User: The target is a DUF1827 family protein from unclassified Ligilactobacillus, and the binder is a 94-residue minibinder.
Target sequence: MHLVDVTNSYADQIHRELVTTPLRFIQVYTLGNSLVTHRRGATEDTVAITNRHRPVTPAELAYIREHLFAPTQSPVMARKGATITLTAERCA
Starting binder: SKMDKLSKLLSEDYSEYSKEEREAAIQELKKLVDEIGFSEKTKKKIIEMFKKNGSFQDLLYDISETKSEEERRKKISKFIKLRNLIVQDYNKNQ
Everything we discuss here, structures and outcomes alike, comes from computer models; no experiment has tested any of it. Take R83Y first. R83 is on helix 5 of the binder, where its side chain hydrogen-bonds to the backbone of target L18 and lies against L18, T21 and L23. I only have budget for variants that improve binding. Does this one qualify?

Expert: It doesn't; predicted binding falls sharply. The model finds no reliable pose for Y83, so there are no new contacts to read. Perhaps the bulky ring suits this spot poorly. The starting design remains the best design so far.

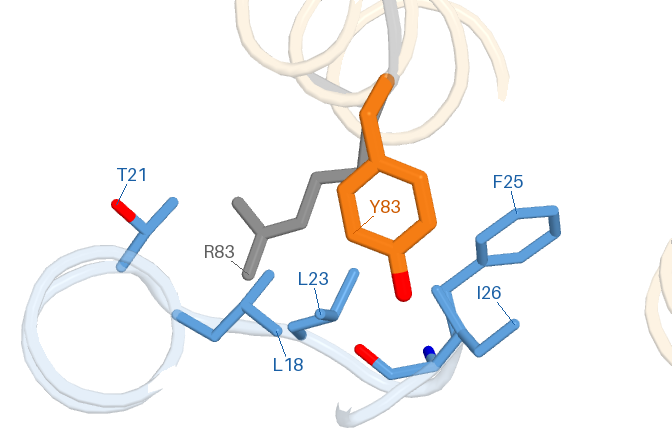
Close-up of R83Y laid onto the earlier pose, old side chain gray, new one orange, and target residues L18, T21, L23, F25 and I26 blue. The close-ups each come from a single predicted structure, whose polar contacts are dashed; the discussion ignores those that don't recur across predictions.

User: Next is E12V, in a binder loop. E12 has no steady contact with the target. Does the mutant bind more tightly than the best design so far?

Expert: No; binding is predicted to be much weaker. The swap trades a charged side chain for a greasy one, but E12 touched nothing consistently and V12 has no dependable pose, so the contacts don't explain the drop. The starting design still stands.

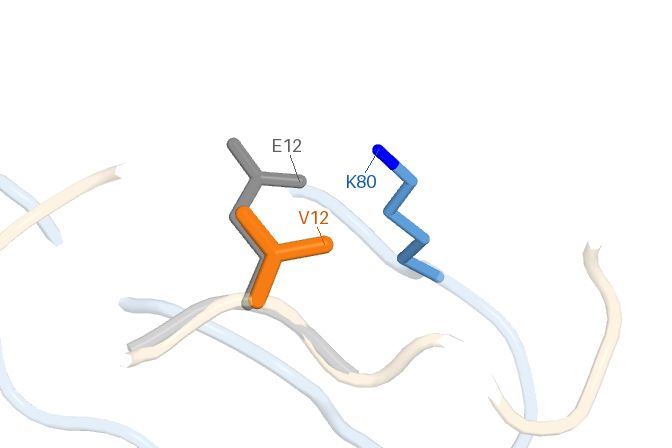
Close-up of E12V laid onto the earlier pose, with target residue K80.

User: Now a double mutant on the starting design, S64H/R83H. S64, on helix 4, makes no steady contact; R83 has the L18, T21 and L23 contacts already described. Would this pair leave the binder binding any differently?

Expert: Yes, more strongly, by the model's estimate. H64 hydrogen-bonds to the backbone of target N33 and rests on N33 and L35, while H83 keeps only T21. The visible gains are at 64, perhaps because histidine offers both a ring and polar nitrogens, but the swaps came together and the credit can't be divided. S64H/R83H becomes the best design so far.

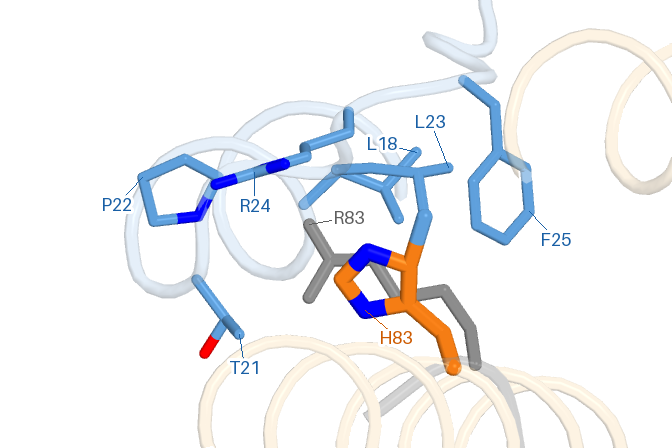
Close-up of R83H, with target residues L18, T21, P22, L23, R24 and F25.

User: Onto that, D4E/I63V/E65R. D4, on helix 1, hydrogen-bonds to the backbone of target A42. On helix 4, I63 grazes Y10, and E65 hydrogen-bonds to H53 and packs against it. Does this mutant reduce how well the binder holds the target?

Expert: Yes, the predicted hold is greatly reduced. None of the three new side chains is placed with confidence. E65R reverses a charge beside H53, which may hurt, but nothing here separates it from the other two swaps. The mutant is set aside.

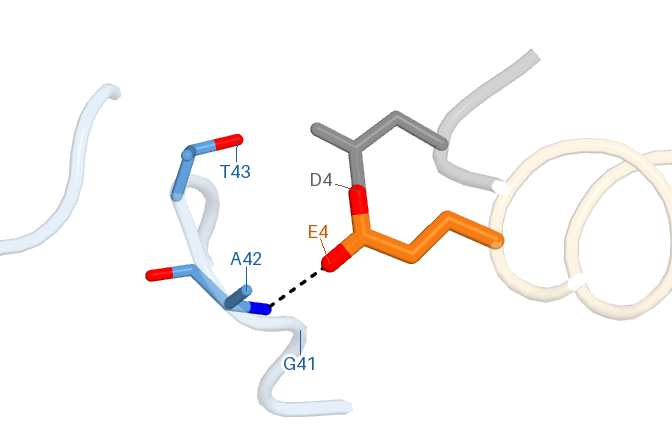
Close-up of D4E, with target residues G41, A42 and T43.

User: What about F79Y? F79 is on helix 5 and only brushes target I26. Is the mutant a stronger binder than the best design so far, or a weaker one?

Expert: Neither; the two are predicted to bind about equally. Y79 brushes I26 just as lightly, and elsewhere Y61 loses its packing on N51. Adding one hydroxyl to a ring that makes so little contact probably changes little. The S64H/R83H design is kept.

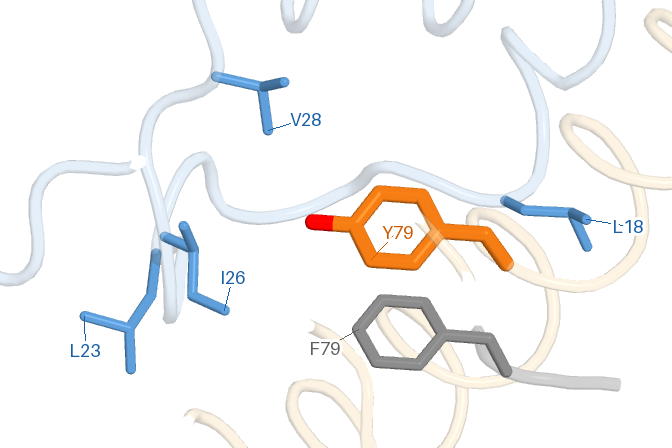
Close-up of F79Y, with target residues L18, L23, I26 and V28.

User: S77L/I80F, also on helix 5. S77 has no steady contact, and I80 leans on target E17 and L18. My budget covers only improvements. Does it qualify?

Expert: It qualifies; predicted binding goes up. L77 now packs on I14, and F80 reaches Y10, A11, I14, V19 and L23. Nearby, R72 gains a hydrogen bond to Q13, and R73 and I76 pack on Q13. Larger nonpolar side chains likely suit this mostly greasy patch, though the two swaps aren't separated. Both are carried forward.

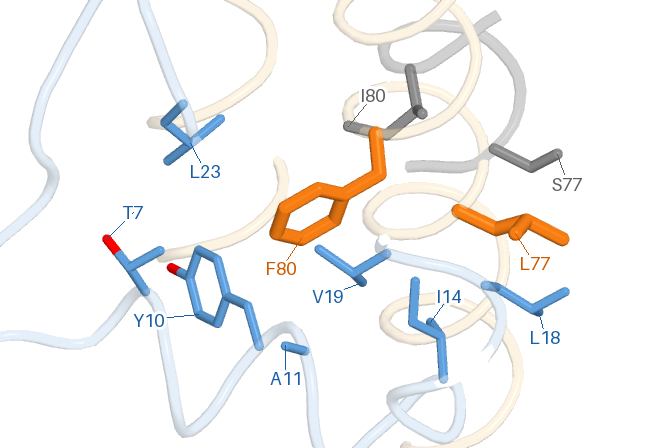
Close-up of S77L/I80F, with target residues T7, Y10, A11, I14, L18, V19 and L23.

User: On that design, K8E/F80L/N84L. K8, on helix 1, forms a salt bridge with target E44 and lies along R39 despite the like charge. F80 has the five contacts you just listed, and N84, also on helix 5, lightly touches L18, V19, T20 and T21. Does this bind more tightly?

Expert: No; binding is predicted to be weaker. E8 just grazes R39 and, being negative, can't pair with E44. L80 keeps only L18, and L84 has no steady contact. R72 and I76 also lose Q13, and I86 loses F25. The lost charge pair and the smaller side chain at 80 may both matter, but their shares are unknown. The S77L/I80F design stays in place.

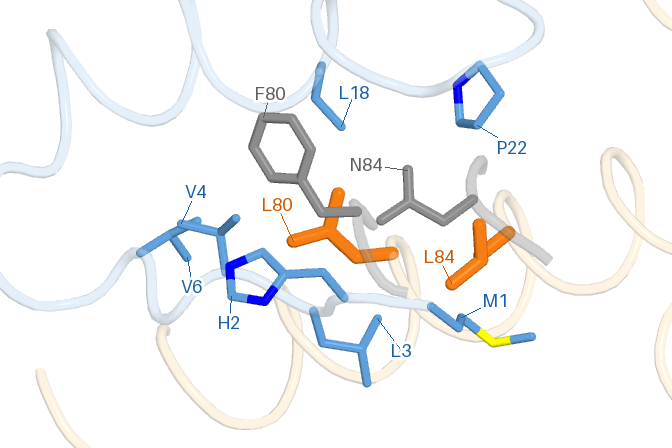
Close-up of F80L/N84L, with target residues M1, H2, L3, V4, V6, L18 and P22.

User: Then I76G, a single swap on helix 5. I76 packs on target Y10, Q13 and I14. Would it change how the binder binds?

Expert: Yes, it is predicted to bind more weakly. G76 only grazes Y10. H64 and R72 pick up contacts with Y10, and F80 with T7, but R72 and R73 lose Q13 and L77 loses I14. Glycine has no side chain to fill the space isoleucine held, which probably accounts for the loss. I76 stays.

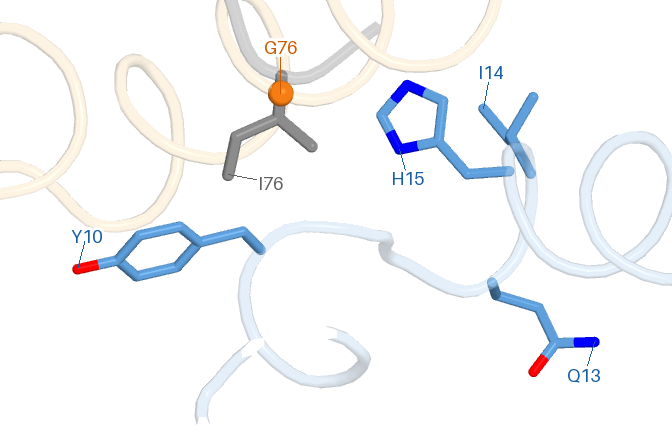
Close-up of I76G, with target residues Y10, Q13, I14 and H15.

User: S7Q/F79D next. S7, on helix 1, sits against target F25, and F79 packs on L23 and I26. Does this pair loosen the hold?

Expert: Yes, and by a wide margin in the prediction. Neither new side chain has a trustworthy pose. A negative charge in place of a ring beside L23 and I26 is a plausible cause, though S7Q can't be cleared. The design is unchanged.

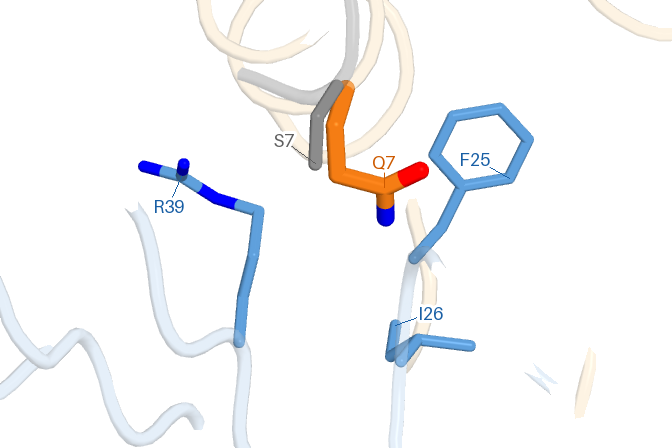
Close-up of S7Q laid onto the earlier pose, with target residues F25, I26 and R39.

User: V87Y, near the end of helix 5. V87 packs on target T21 and R24. Which describes the mutant better: stronger than the best design so far, or weaker?

Expert: Stronger, according to the model. Y87 keeps T21 and gives up R24 for F25. There is a cost: M3 and F56 lose their packing on F25, and H83 loses a hydrogen bond to the backbone of R24. Since this is a lone swap, the gain belongs to it, perhaps through the larger aromatic surface now against F25. V87Y joins the best design so far.

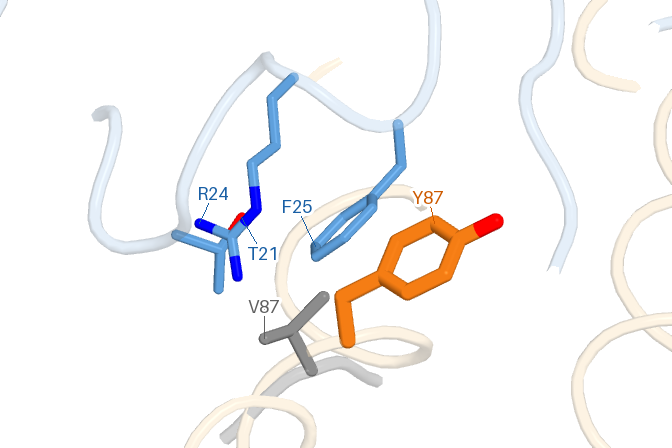
Close-up of V87Y, with target residues T21, R24 and F25.

User: Y61W/H64T, both on helix 4. Y61 packs on target L35, T50, N51 and R52 and hydrogen-bonds to the backbone of R52. H64 hydrogen-bonds to the backbone of N33 and packs on N33 and L35. Is this one worth the budget?

Expert: It isn't; predicted binding drops steeply. W61 keeps its packing and adds H53, but its hydrogen bond to R52 is gone. T64 merely grazes Y10 and L35, losing the bond to N33, and D13 no longer packs on T83. Losing two polar links to the target's backbone probably hurts, though the swaps can't be weighed separately. Y61 and H64 remain.

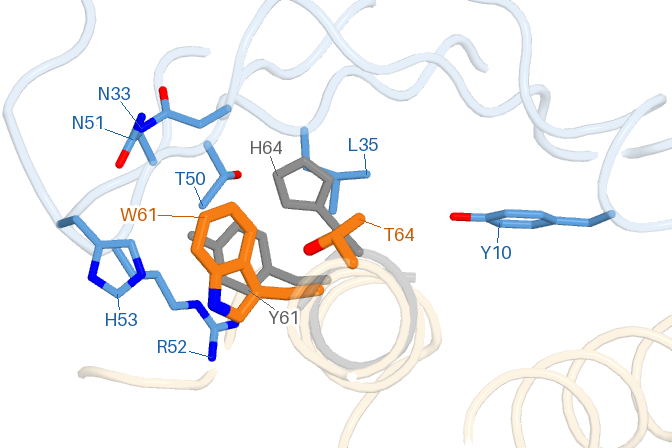
Close-up of Y61W/H64T, with target residues Y10, N33, L35, T50, N51, R52 and H53.

User: L60W, also on helix 4, where L60 packs on target Y10, V28 and L35. Does it bind more tightly?

Expert: No; the prediction is for much weaker binding. W60 has no settled pose, so its contacts can't be read. Tryptophan is far larger than leucine and may simply be too big here. L60 is kept.

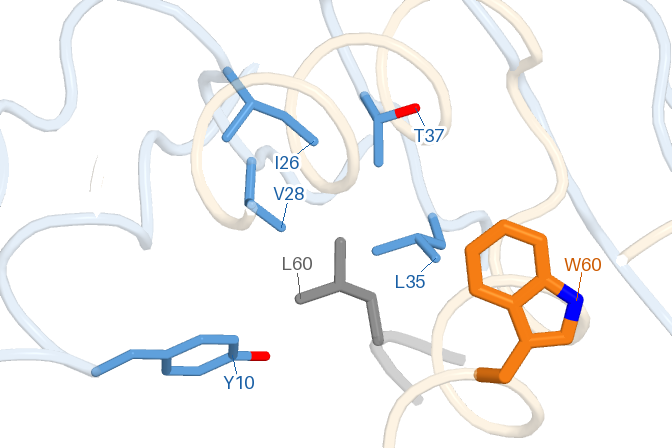
Close-up of L60W laid onto the earlier pose, with target residues Y10, I26, V28, L35 and T37.

User: Three swaps on helix 5: F79L/F80Y/N84S. F79 now only brushes target I26. F80 packs on Y10, A11, I14, V19 and L23. N84 hydrogen-bonds to the backbone of L18 and to T20 and T21. Would the mutant bind any differently?

Expert: Yes, more strongly, as modelled. L79 packs on L23, Y80 holds all five of F80's contacts, and S84 barely meets T20. Farther off, D4 gains a salt bridge with R39, S15 a hydrogen bond to R52, and E16 one to the backbone of A82, while D58 loses its salt bridge with R52. Tyrosine keeps the ring that fits at 80, but which swap drives the gain is unresolved. All three are carried forward.

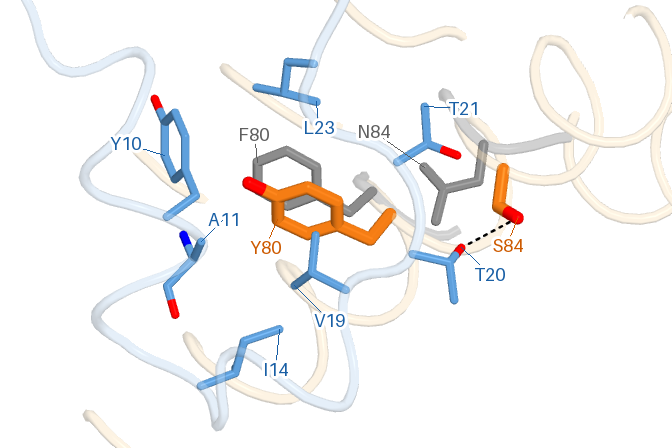
Close-up of F80Y/N84S, with target residues Y10, A11, I14, V19, T20, T21 and L23.

User: On top of that, Y80W/H83I. Y80 has the five contacts just named. H83 packs on target T21, L23 and R24 and hydrogen-bonds to the backbone of P22 and R24. Does this weaken the hold?

Expert: Yes, severely, the model predicts. W80 keeps Y10, A11 and I14 and adds L18, but loses V19 and L23. I83 only skims F25; its side chain can't hydrogen-bond, a likely part of the problem. The recent gains at D4, S15 and E16 vanish too, although Y17 gains a hydrogen bond to K80 and D58 regains its salt bridge with R52. The blame stays shared, and neither swap is kept.

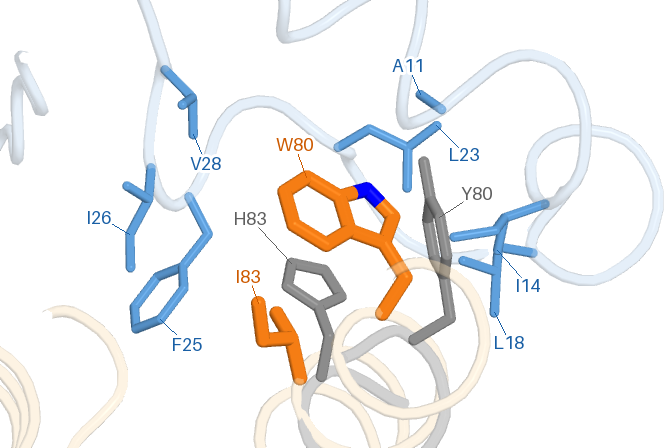
Close-up of Y80W/H83I, with target residues A11, I14, L18, L23, F25, I26 and V28.

User: R73G, on helix 5, where R73 packs on target Q13 and I14. Stronger or weaker?

Expert: Neither; it is predicted to bind equivalently. G73 barely reaches I14, while L77 gains packing on L18, which may offset the loss. The arginine's contacts seem to matter little here. R73 stays.

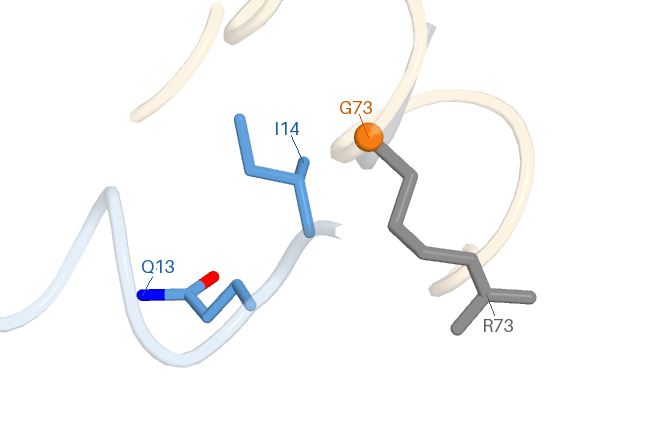
Close-up of R73G, with target residues Q13 and I14.

User: I76K/L77Y, again on helix 5. I76 packs on target Y10, Q13 and I14, and L77 on I14. Does this mutant improve binding?

Expert: It doesn't; binding is predicted to go down. K76 hydrogen-bonds to the backbone of S9 and still packs on Y10, but Y77 only skims I14, E17 and L18. R72 loses its bond to Q13, R73 its packing on I14, and Y80 its packing on Y10. Putting a charge where a nonpolar side chain sat probably costs something, though L77Y may share the blame. Both original residues remain.

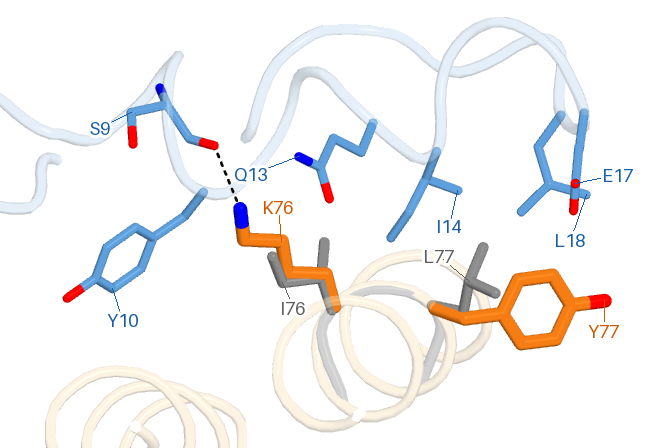
Close-up of I76K/L77Y, with target residues S9, Y10, Q13, I14, E17 and L18.

User: Y87W, on helix 5, where Y87 packs on target F25. Is the binding tighter than in the best design so far?

Expert: No, it is predicted to be weaker. W87 packs on both R24 and F25, and H83 gains F25 as well. The one listed loss is S15's hydrogen bond to R52, some distance away. The local contacts look no poorer, so they don't really explain the result. Y87 is retained.

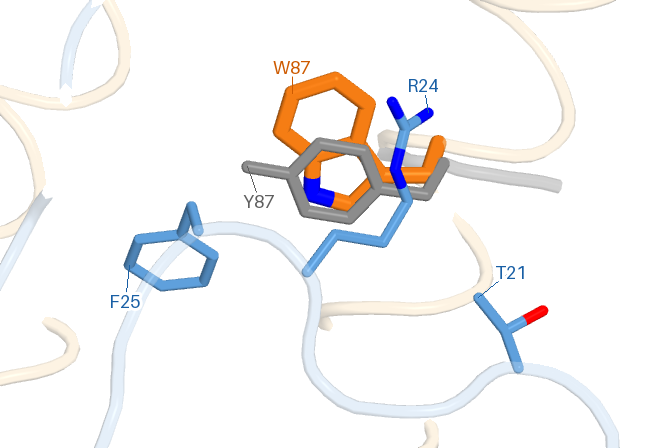
Close-up of Y87W, with target residues T21, R24 and F25.

User: Q57H/H64F/Y80W. On helix 4, Q57 hydrogen-bonds to target T37 and T50, and H64 hydrogen-bonds to the backbone of N33 and packs on L35. Y80, on helix 5, has its usual five contacts. Would binding change?

Expert: Yes, for the weaker, in the model's view. H57 keeps T50 but loses T37. F64 packs on T30, N33, S34 and L35 without the hydrogen bond to N33. W80 keeps all five contacts and adds a hydrogen bond to the backbone of T21, and S7 and H83 gain F25. Lost polar links at 57 and 64 may outweigh the added packing, but the three swaps are not separated. None is kept.

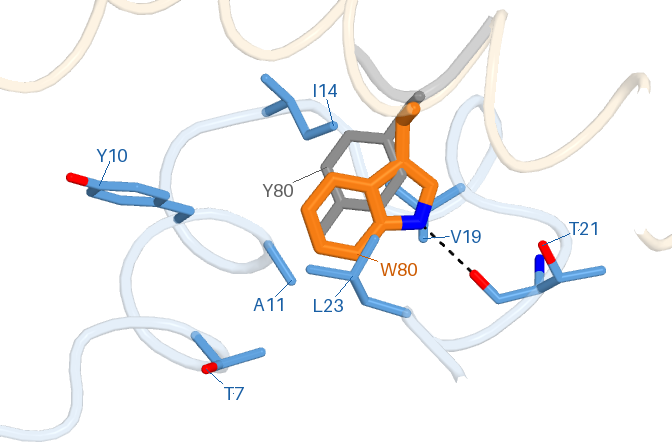
Close-up of Y80W, with target residues T7, Y10, A11, I14, V19, T21 and L23.

User: D13N/E16L, both in a binder loop. D13 forms a salt bridge with target R52, and hydrogen-bonds to T83 and packs on it. E16 packs on G81 and hydrogen-bonds to the backbone of A82. Does this pair reduce the hold?

Expert: Yes, the hold is predicted to weaken. N13 keeps the hydrogen bond to T83 but loses the rest; L16 keeps G81 but loses the bond to A82. L77 gains L18. Neutral asparagine can't form a salt bridge with R52, a probable cost, though E16L contributes to an unknown degree. D13 and E16 stay.

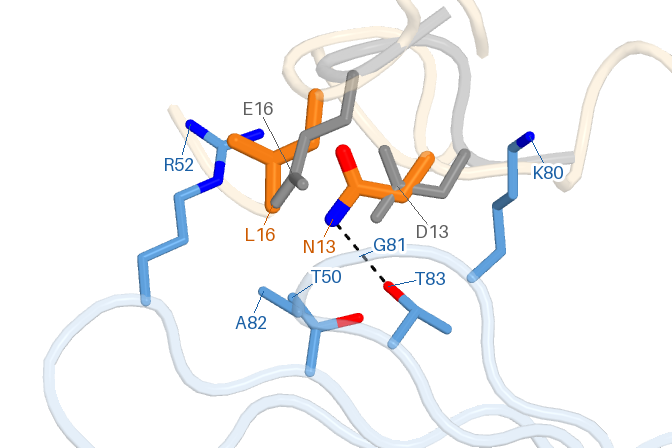
Close-up of D13N/E16L, with target residues T50, R52, K80, G81, A82 and T83.

User: Where does that leave the design, and what does this target want from a binder?

Expert: The best design overall is the one carrying S64H, S77L, F79L, I80Y, R83H, N84S and V87Y relative to the start. It is predicted to bind far better than the starting design.
Final binder: SKMDKLSKLLSEDYSEYSKEEREAAIQELKKLVDEIGFSEKTKKKIIEMFKKNGSFQDLLYDIHETKSEEERRKKILKLYKLHSLIYQDYNKNQ

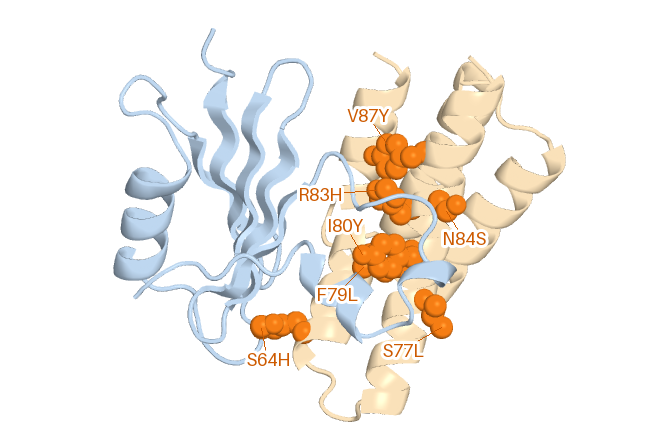
The whole final complex, target pale blue and binder pale orange, with side chains that differ from the start as orange spheres.

The predictions favor a helix 5 that lays nonpolar and aromatic side chains over target Y10, I14, V19, L23 and F25. I76 should stay nonpolar: glycine alone weakens binding, and lysine appears in a weaker pair. Leucine works at 77. Position 80 favors a phenylalanine or tyrosine ring; leucine and tryptophan appear only in weaker mutants, always with other swaps. At 87, tyrosine beats both valine and tryptophan in single swaps. Histidine at 83 can reach the target's backbone, whereas tyrosine there fails alone and isoleucine fails in a pair. Position 73 seems forgiving.

Helix 4 supplies fitted packing and polar links. L60 should not become tryptophan. Y61, H64 and Q57 are best kept, though their replacements were tried only in combination. Near the charged part of the target, the predictions favor acids at D13 and E16, facing R52 and the backbone of A82, and a positive K8 facing E44, again with evidence from combined swaps. E12 also looks worth keeping, for reasons the contacts don't show.

What to avoid is oversized side chains in filled spots, charge placed on the greasy patch, and trading a polar link for extra packing alone.